Mutational series of a nanobody against a Burkholderiales HTH Mu-type domain-containing protein

The target was an HTH Mu-type domain-containing protein from Burkholderiales, and the sequence used may represent a single domain.

Target sequence: MPQETRRALARKYKETVRPAGVFAVRNTLSGRLYVAGSLDVEGAMNRARFELGLGSHRNKALVRDWAAHGAANFSFEVIDRVKERDDPAFDRAAELEKLLVLWREELQCHGDRGYDAP

Starting nanobody sequence: EVQLVESGGGLVQPGGSLRLSCAASGFRFSFWAMYWVRQAPGKGLEWVSEINYQGGSTKYADSVEGRFTISRDNAKNTLYLQMNSLRPEDTAVYYCAKPYGPARPTSLSYLSRGQGTLVTVSS

Co-folded model of the target and the binder:
Amino acid sequence: MPQETRRALARKYKETVRPAGVFAVRNTLSGRLYVAGSLDVEGAMNRARFELGLGSHRNKALVRDWAAHGAANFSFEVIDRVKERDDPAFDRAAELEKLLVLWREELQCHGDRGYDAP
Amino acid sequence: EVQLVESGGGLVQPGGSLRLSCAASGFRFSFWAMYWVRQAPGKGLEWVSEINYQGGSTKYADSVEGRFTISRDNAKNTLYLQMNSLRPEDTAVYYCAKPYGPARPTSLSYLSRGQGTLVTVSS
Repeated sequence: MPQETRRALARKYKETVRPAGVFAVRNTLSGRLYVAGSLDVEGAMNRARFELGLGSHRNKALVRDWAAHGAANFSFEVIDRVKERDDPAFDRAAELEKLLVLWREELQCHGDRGYDAP
Repeated sequence: EVQLVESGGGLVQPGGSLRLSCAASGFRFSFWAMYWVRQAPGKGLEWVSEINYQGGSTKYADSVEGRFTISRDNAKNTLYLQMNSLRPEDTAVYYCAKPYGPARPTSLSYLSRGQGTLVTVSS
């Protein structure tokens, strides 16, 4: 009984925890990148695609290029995921913030290569 | 799974040239900085060269600068090392390497390597 309950809870946890990570939207014509992170990286990519299609995404340079070039000229890719640890002190959100900062630094080494302006 | 397969090594005389290739798979190669490291007989790993994700920034160990050129073809998921003016001290197993994260690693042990390709520079 306790072992079955623990297995059921472990299975439910796996089924409900969404991967945290970093994704990129690449303009395939220019190579320009939009880089973002989320505690639910798959959901965030889906939301970005939806918002770009409506023209409501907050990144206006990306919205302009999307409208000009069409959705087929953009790719969406998960580029890294938070390495989850089985440790009660592990802070997924803090780890994601660190990972995103490092990826934005690595990928922004060219000023005109990205969509990430404040 | 990350796979890195080096090729192009061989026996060459001093002053000669070789071009190494590394076929990469199992990760998004075009977003990752890449490295060449080498291990001479009886010695530890030595960093040789690195290249940023698009090829616009390259760095070299002092011992090879001016003789070796790192490059990449992101459409083919391939990393290259052009080695010119080879010397006997360049004899080593050469490894293509990928870092585990976006930050430049502080130790060569934080690199994932392929099986390597042997370069022998001898008369």

The site on the target combined strand residues, including Ala24, Arg26, Leu33 and Glu77 to Asp80, with a helical surface formed by Leu99, Leu102, Trp103, Glu106 and Leu107. Residues are numbered sequentially along each chain, without an antibody numbering scheme. All structures and effects described here are computational predictions, and none was measured experimentally.

The first variant changed binder alanine 33 to arginine in CDR1, where the alanine had only grazed target Glu106. It was predicted to bind far better than the start and became the best design so far. Arg33 formed a salt bridge with Glu106, suggesting that a long, positively charged side chain could engage a carboxylate that a methyl group had left unpaired.

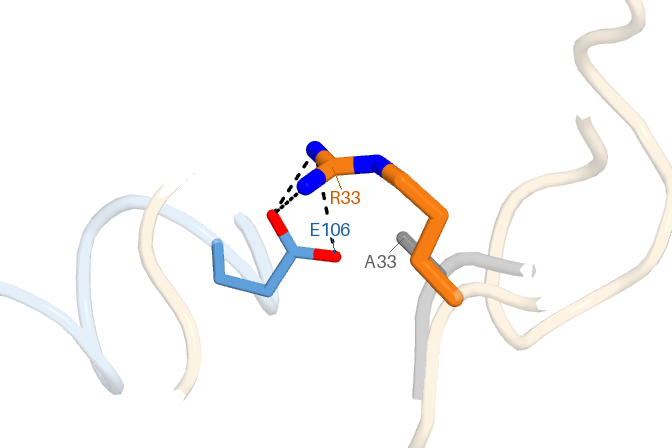
Binder alanine 33 to arginine beside target Glu106, with the old side chain in gray, the new one in orange and the target in blue. Dashes in these pictures mark polar contacts in a single prediction; only those that persist from model to model count as bonds in the text.

In CDR2, the next mutation was tyrosine 53 to tryptophan. The tyrosine lay against target Leu33 and Leu107 and hydrogen-bonded to the Leu107 backbone. The change was predicted to be roughly neutral, and Tyr53 was retained. Tryptophan kept both leucine contacts without the hydrogen bond, so its larger ring may have compensated for that loss.

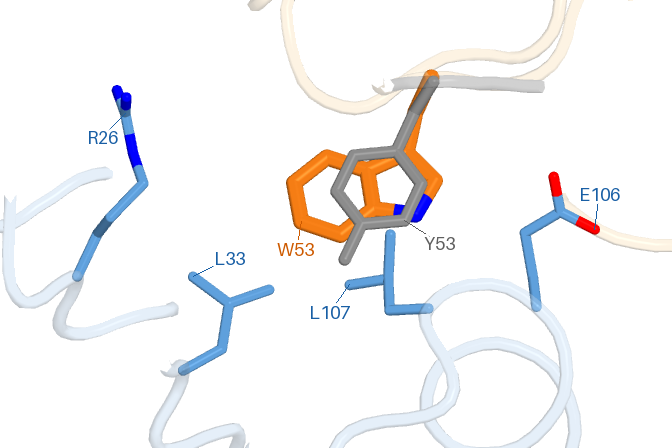
Binder tyrosine 53 to tryptophan, with target Arg26, Leu33, Glu106 and Leu107.

Mutating binder tryptophan 32 to tyrosine replaced a CDR1 ring that rested on target Asp80 and Trp103. The variant scored far below the best design so far and was set aside. It could not be placed reliably on the target, so its contacts were unknown, but the smaller ring may have covered this surface poorly.

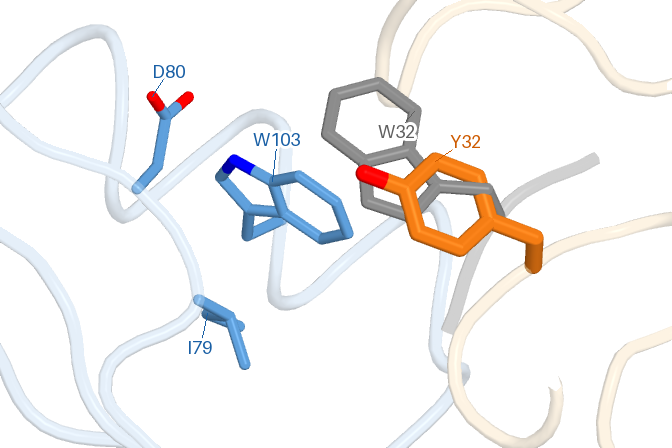
Binder tryptophan 32 to tyrosine, with target Ile79, Asp80 and Trp103.

The neighbouring CDR1 mutation, phenylalanine 31 to aspartate, altered a residue in contact with target Ala24, Arg26, Leu33, Glu77, Ile79 and Leu107. The modelled interaction became much weaker, and Phe31 stayed. No dependable binding geometry emerged. Aspartate probably removed extensive nonpolar packing while bringing a negative charge close to Glu77.

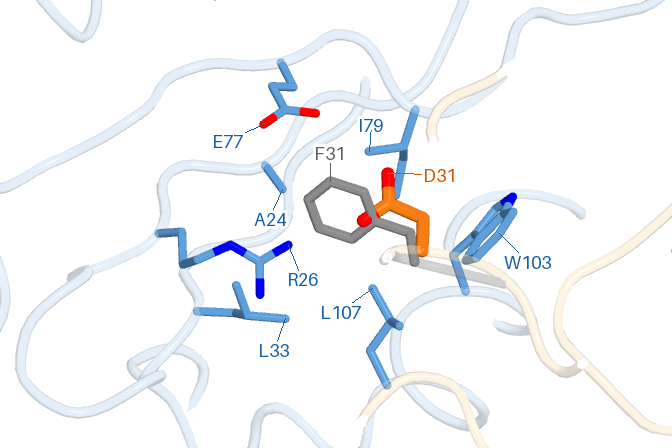
Binder phenylalanine 31 to aspartate, overlaid on the earlier design's pose among target Ala24, Arg26, Leu33, Glu77, Ile79 and Leu107.

Another variant changed phenylalanine 31 to tyrosine, within the same cluster of target residues. It was predicted to bind better and was carried forward along with Arg33. Tyr31 preserved the ring's contacts and added a hydrogen bond to target Glu77, which was the likely source of the gain.

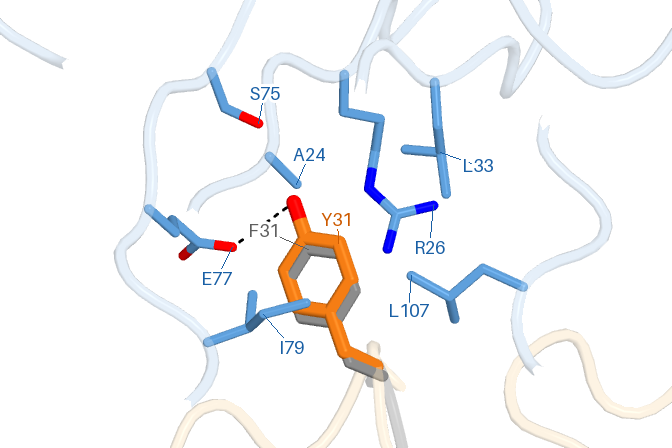
Binder phenylalanine 31 to tyrosine, with target Ala24, Arg26, Leu33, Glu77, Ile79 and Leu107.

On this background, tyrosine 53 to isoleucine replaced the binder ring that touched target Leu33 and Leu107 and bonded to the latter's backbone. The mutation was predicted to destabilize the complex severely and was not kept. The variant's position on the target was uncertain. Hydrophobicity alone seemed insufficient here, perhaps because a short, branched side chain lacks the reach and flat face of an aromatic ring.

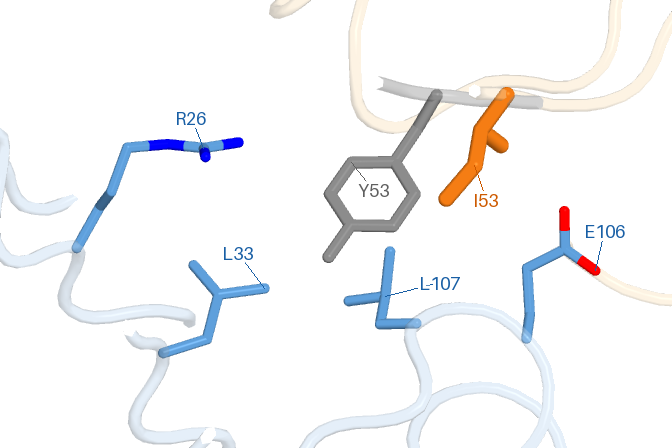
Binder tyrosine 53 to isoleucine, with target Arg26, Leu33, Glu106 and Leu107.

Binder tryptophan 32 to isoleucine exchanged the indole lying against target Asp80 and Trp103 for an aliphatic group. This variant was predicted to bind far worse, so Trp32 remained. Ile32 still reached Trp103 but no longer touched Asp80. Together with the tyrosine result, this suggested that the broad indole was needed to span both residues.

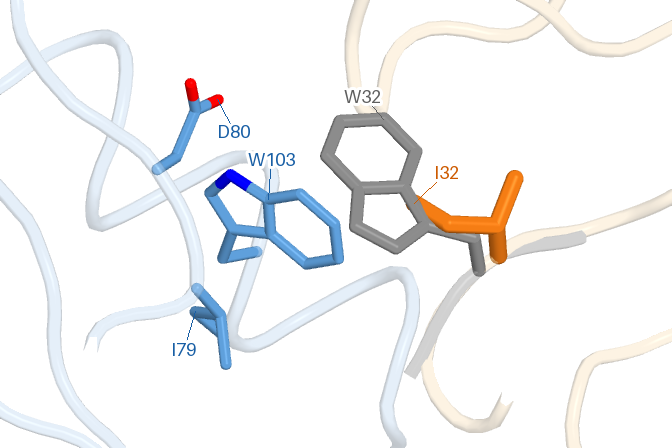
Binder tryptophan 32 to isoleucine, with target Ile79, Asp80 and Trp103.

Arginine 33 to histidine altered the binder's salt-bridge partner for target Glu106. The change was predicted to be strongly deleterious and was discarded. No trustworthy arrangement of the complex was obtained. Histidine is shorter and mostly uncharged at neutral pH, so it probably could not sustain the ion pair.

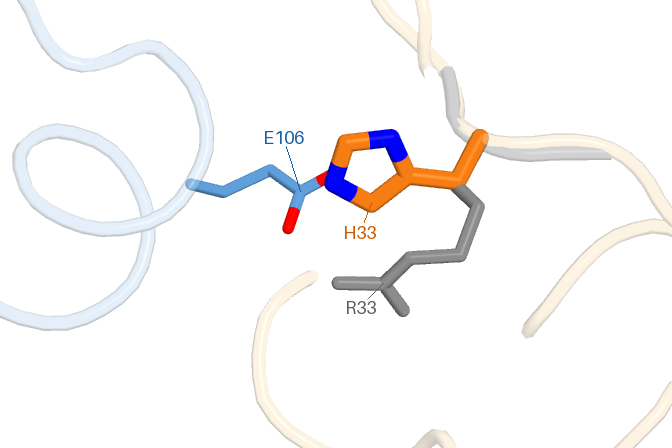
Binder arginine 33 to histidine, overlaid on the earlier design's pose beside target Glu106.

Tryptophan 32 to tyrosine was then made in the binder carrying Tyr31, where Trp32 still contacted target Asp80 and Trp103. It again scored far below the best design so far and was dropped. The binding mode was once more unresolved, and the change at the adjacent position had apparently not relaxed the preference for tryptophan.

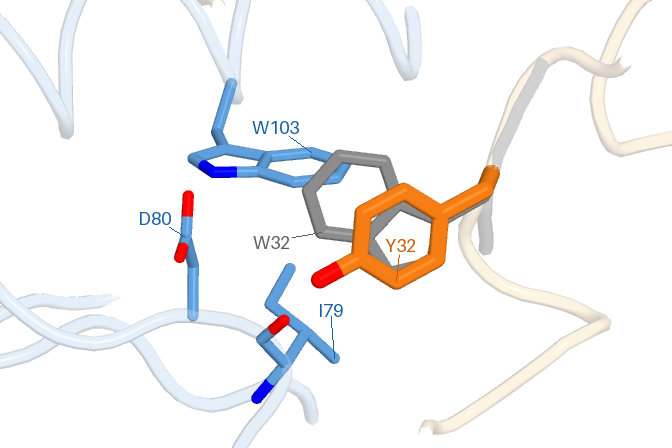
Binder tryptophan 32 to tyrosine, overlaid on the earlier design's pose with target Ile79, Asp80 and Trp103.

Binder tyrosine 53 to asparagine put a small amide in place of the ring that met target Leu33 and both the side chain and backbone of Leu107. The modelled interaction weakened greatly, and Tyr53 was kept. Asn53 made only marginal contact with Leu107. Elsewhere, binder Ser30 lost its hydrogen bond to target Arg26, binder Tyr31 lost contact with that arginine, and binder Ala103 separated from target Leu102. A large ring at position 53 may therefore have helped seat the other loops.

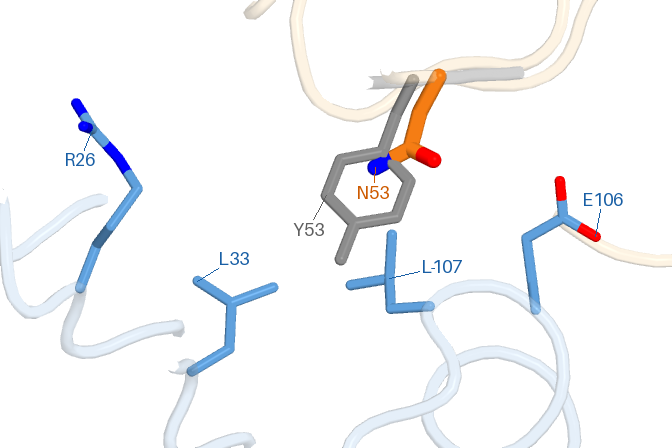
Binder tyrosine 53 to asparagine, with target Arg26, Leu33, Glu106 and Leu107.

In CDR3, proline 102 to leucine changed a binder residue nestled against the target's helical Leu99, Leu102, Trp103 and Glu106. The variant was predicted to bind far worse and was not retained. It gave no well-defined complex. Proline's compact ring may have fitted the helix while constraining the loop backbone, roles that a bulkier, more flexible leucine would serve poorly.

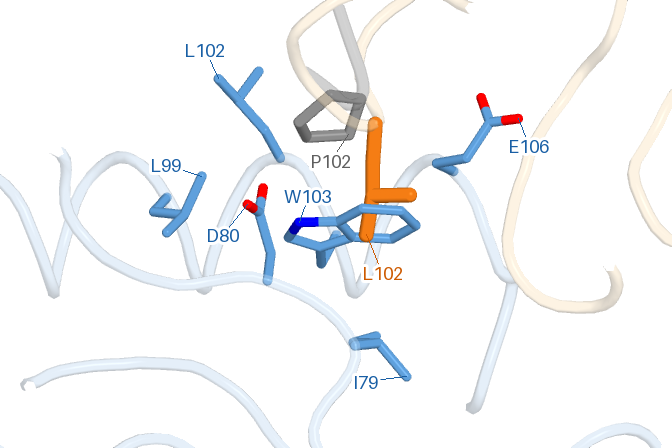
Binder proline 102 to leucine, overlaid on the earlier design's pose with target Leu99, Leu102, Trp103 and Glu106.

In CDR1, arginine 28 to threonine replaced a binder residue that lay against target Glu77 and formed a salt bridge with it. The mutation was predicted to stabilize the complex, and this variant became the best design so far. Thr28 contacted target Glu77 and Ile79 and hydrogen-bonded to the Val78 backbone. Binder Trp32 gained a hydrogen bond to the target Ile79 backbone, while those from binder Ser30 to target Arg26 and binder Tyr31 to target Glu77 disappeared. The shorter side chain may have let the loop settle against the strand, with backbone bonds outweighing the lost interactions.

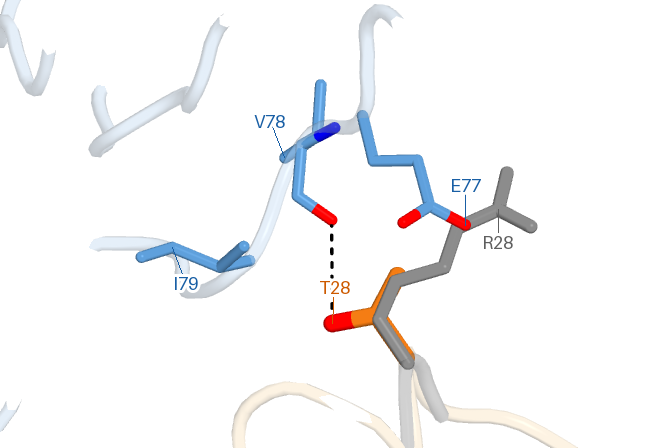
Binder arginine 28 to threonine, with target Glu77, Val78 and Ile79.

With Thr28 in place, arginine 33 to phenylalanine substituted an aromatic ring for the binder residue paired with target Glu106. It scored far below its parent, and Arg33 stayed. The variant had no reliable orientation on the target. Alongside alanine and histidine, this result implied that the position needed positive charge and reach, which bulk could not replace.

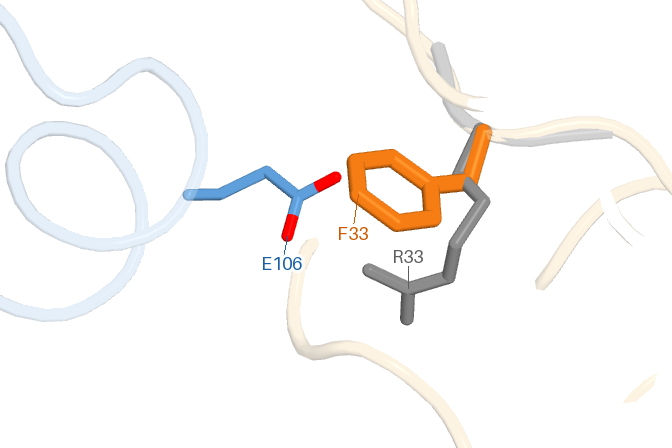
Binder arginine 33 to phenylalanine, overlaid on the earlier design's pose beside target Glu106.

Binder tyrosine 31 to glycine removed the side chain lying among target Ala24, Leu33, Glu77, Ile79 and Leu107. This was predicted to be highly deleterious and was not carried forward. Contacts could not be assigned with confidence, but glycine presumably left the hydrophobic patch uncovered and may also have loosened CDR1.

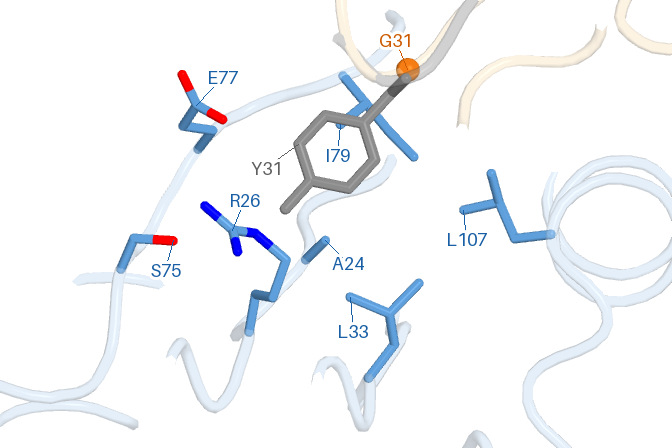
Binder tyrosine 31 to glycine, overlaid on the earlier design's pose among target Ala24, Leu33, Glu77, Ile79 and Leu107.

Tyrosine 31 to phenylalanine removed the hydroxyl from the binder ring occupying that same patch. Predicted binding was essentially unchanged, and Tyr31 was retained. Phe31 kept the packing and also touched target Arg26, binder Ser30 regained its hydrogen bond to Arg26, and binder Thr28 lost contact with target Ile79. The hydroxyl's bond to Glu77 had already disappeared with the arrival of Thr28, which may explain why tyrosine no longer held its earlier advantage.

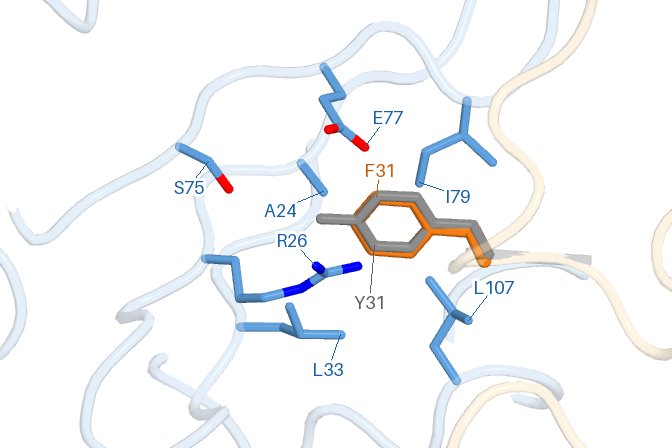
Binder tyrosine 31 to phenylalanine, with target Ala24, Arg26, Leu33, Glu77, Ile79 and Leu107.

The best design overall combined alanine 33 to arginine, phenylalanine 31 to tyrosine and arginine 28 to threonine, all in CDR1. It was predicted to bind far better than the start, and its interface was modelled with confidence.

Final nanobody sequence: EVQLVESGGGLVQPGGSLRLSCAASGFTFSYWRMYWVRQAPGKGLEWVSEINYQGGSTKYADSVEGRFTISRDNAKNTLYLQMNSLRPEDTAVYYCAKPYGPARPTSLSYLSRGQGTLVTVSS

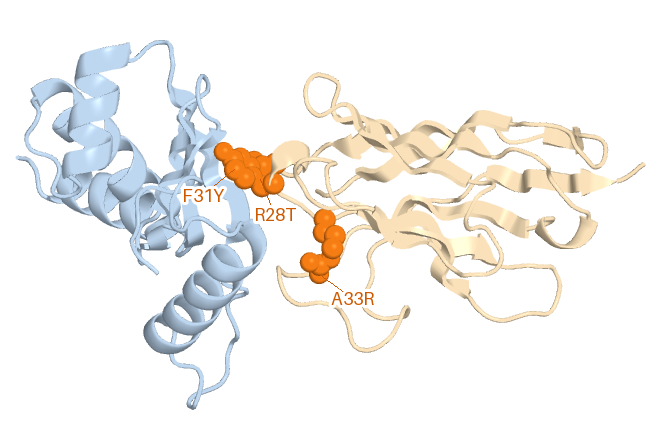
The whole final complex, with the target in pale blue, the binder in pale orange and the side chains that differ from the start as orange spheres.

For this target, the predictions favored a binder with aromatic packing flanked by specific polar contacts. Position 31 called for tyrosine or phenylalanine over the patch around target Ala24, Leu33, Ile79 and Leu107, and position 32 for tryptophan against target Asp80 and Trp103. Position 53 accepted tyrosine or tryptophan against target Leu33 and Leu107. Around these rings, the models preferred binder Arg33 paired with target Glu106, Thr28 bonded to the target's strand backbone, and Pro102 against the helix. Binder Ala103 also touched target Leu102, and binder Tyr100 made a backbone hydrogen bond with target Lys83, although neither position was varied. The predictions argued against small or non-aromatic residues at 31 and 53, smaller replacements for Trp32, uncharged residues at 33 and leucine at 102.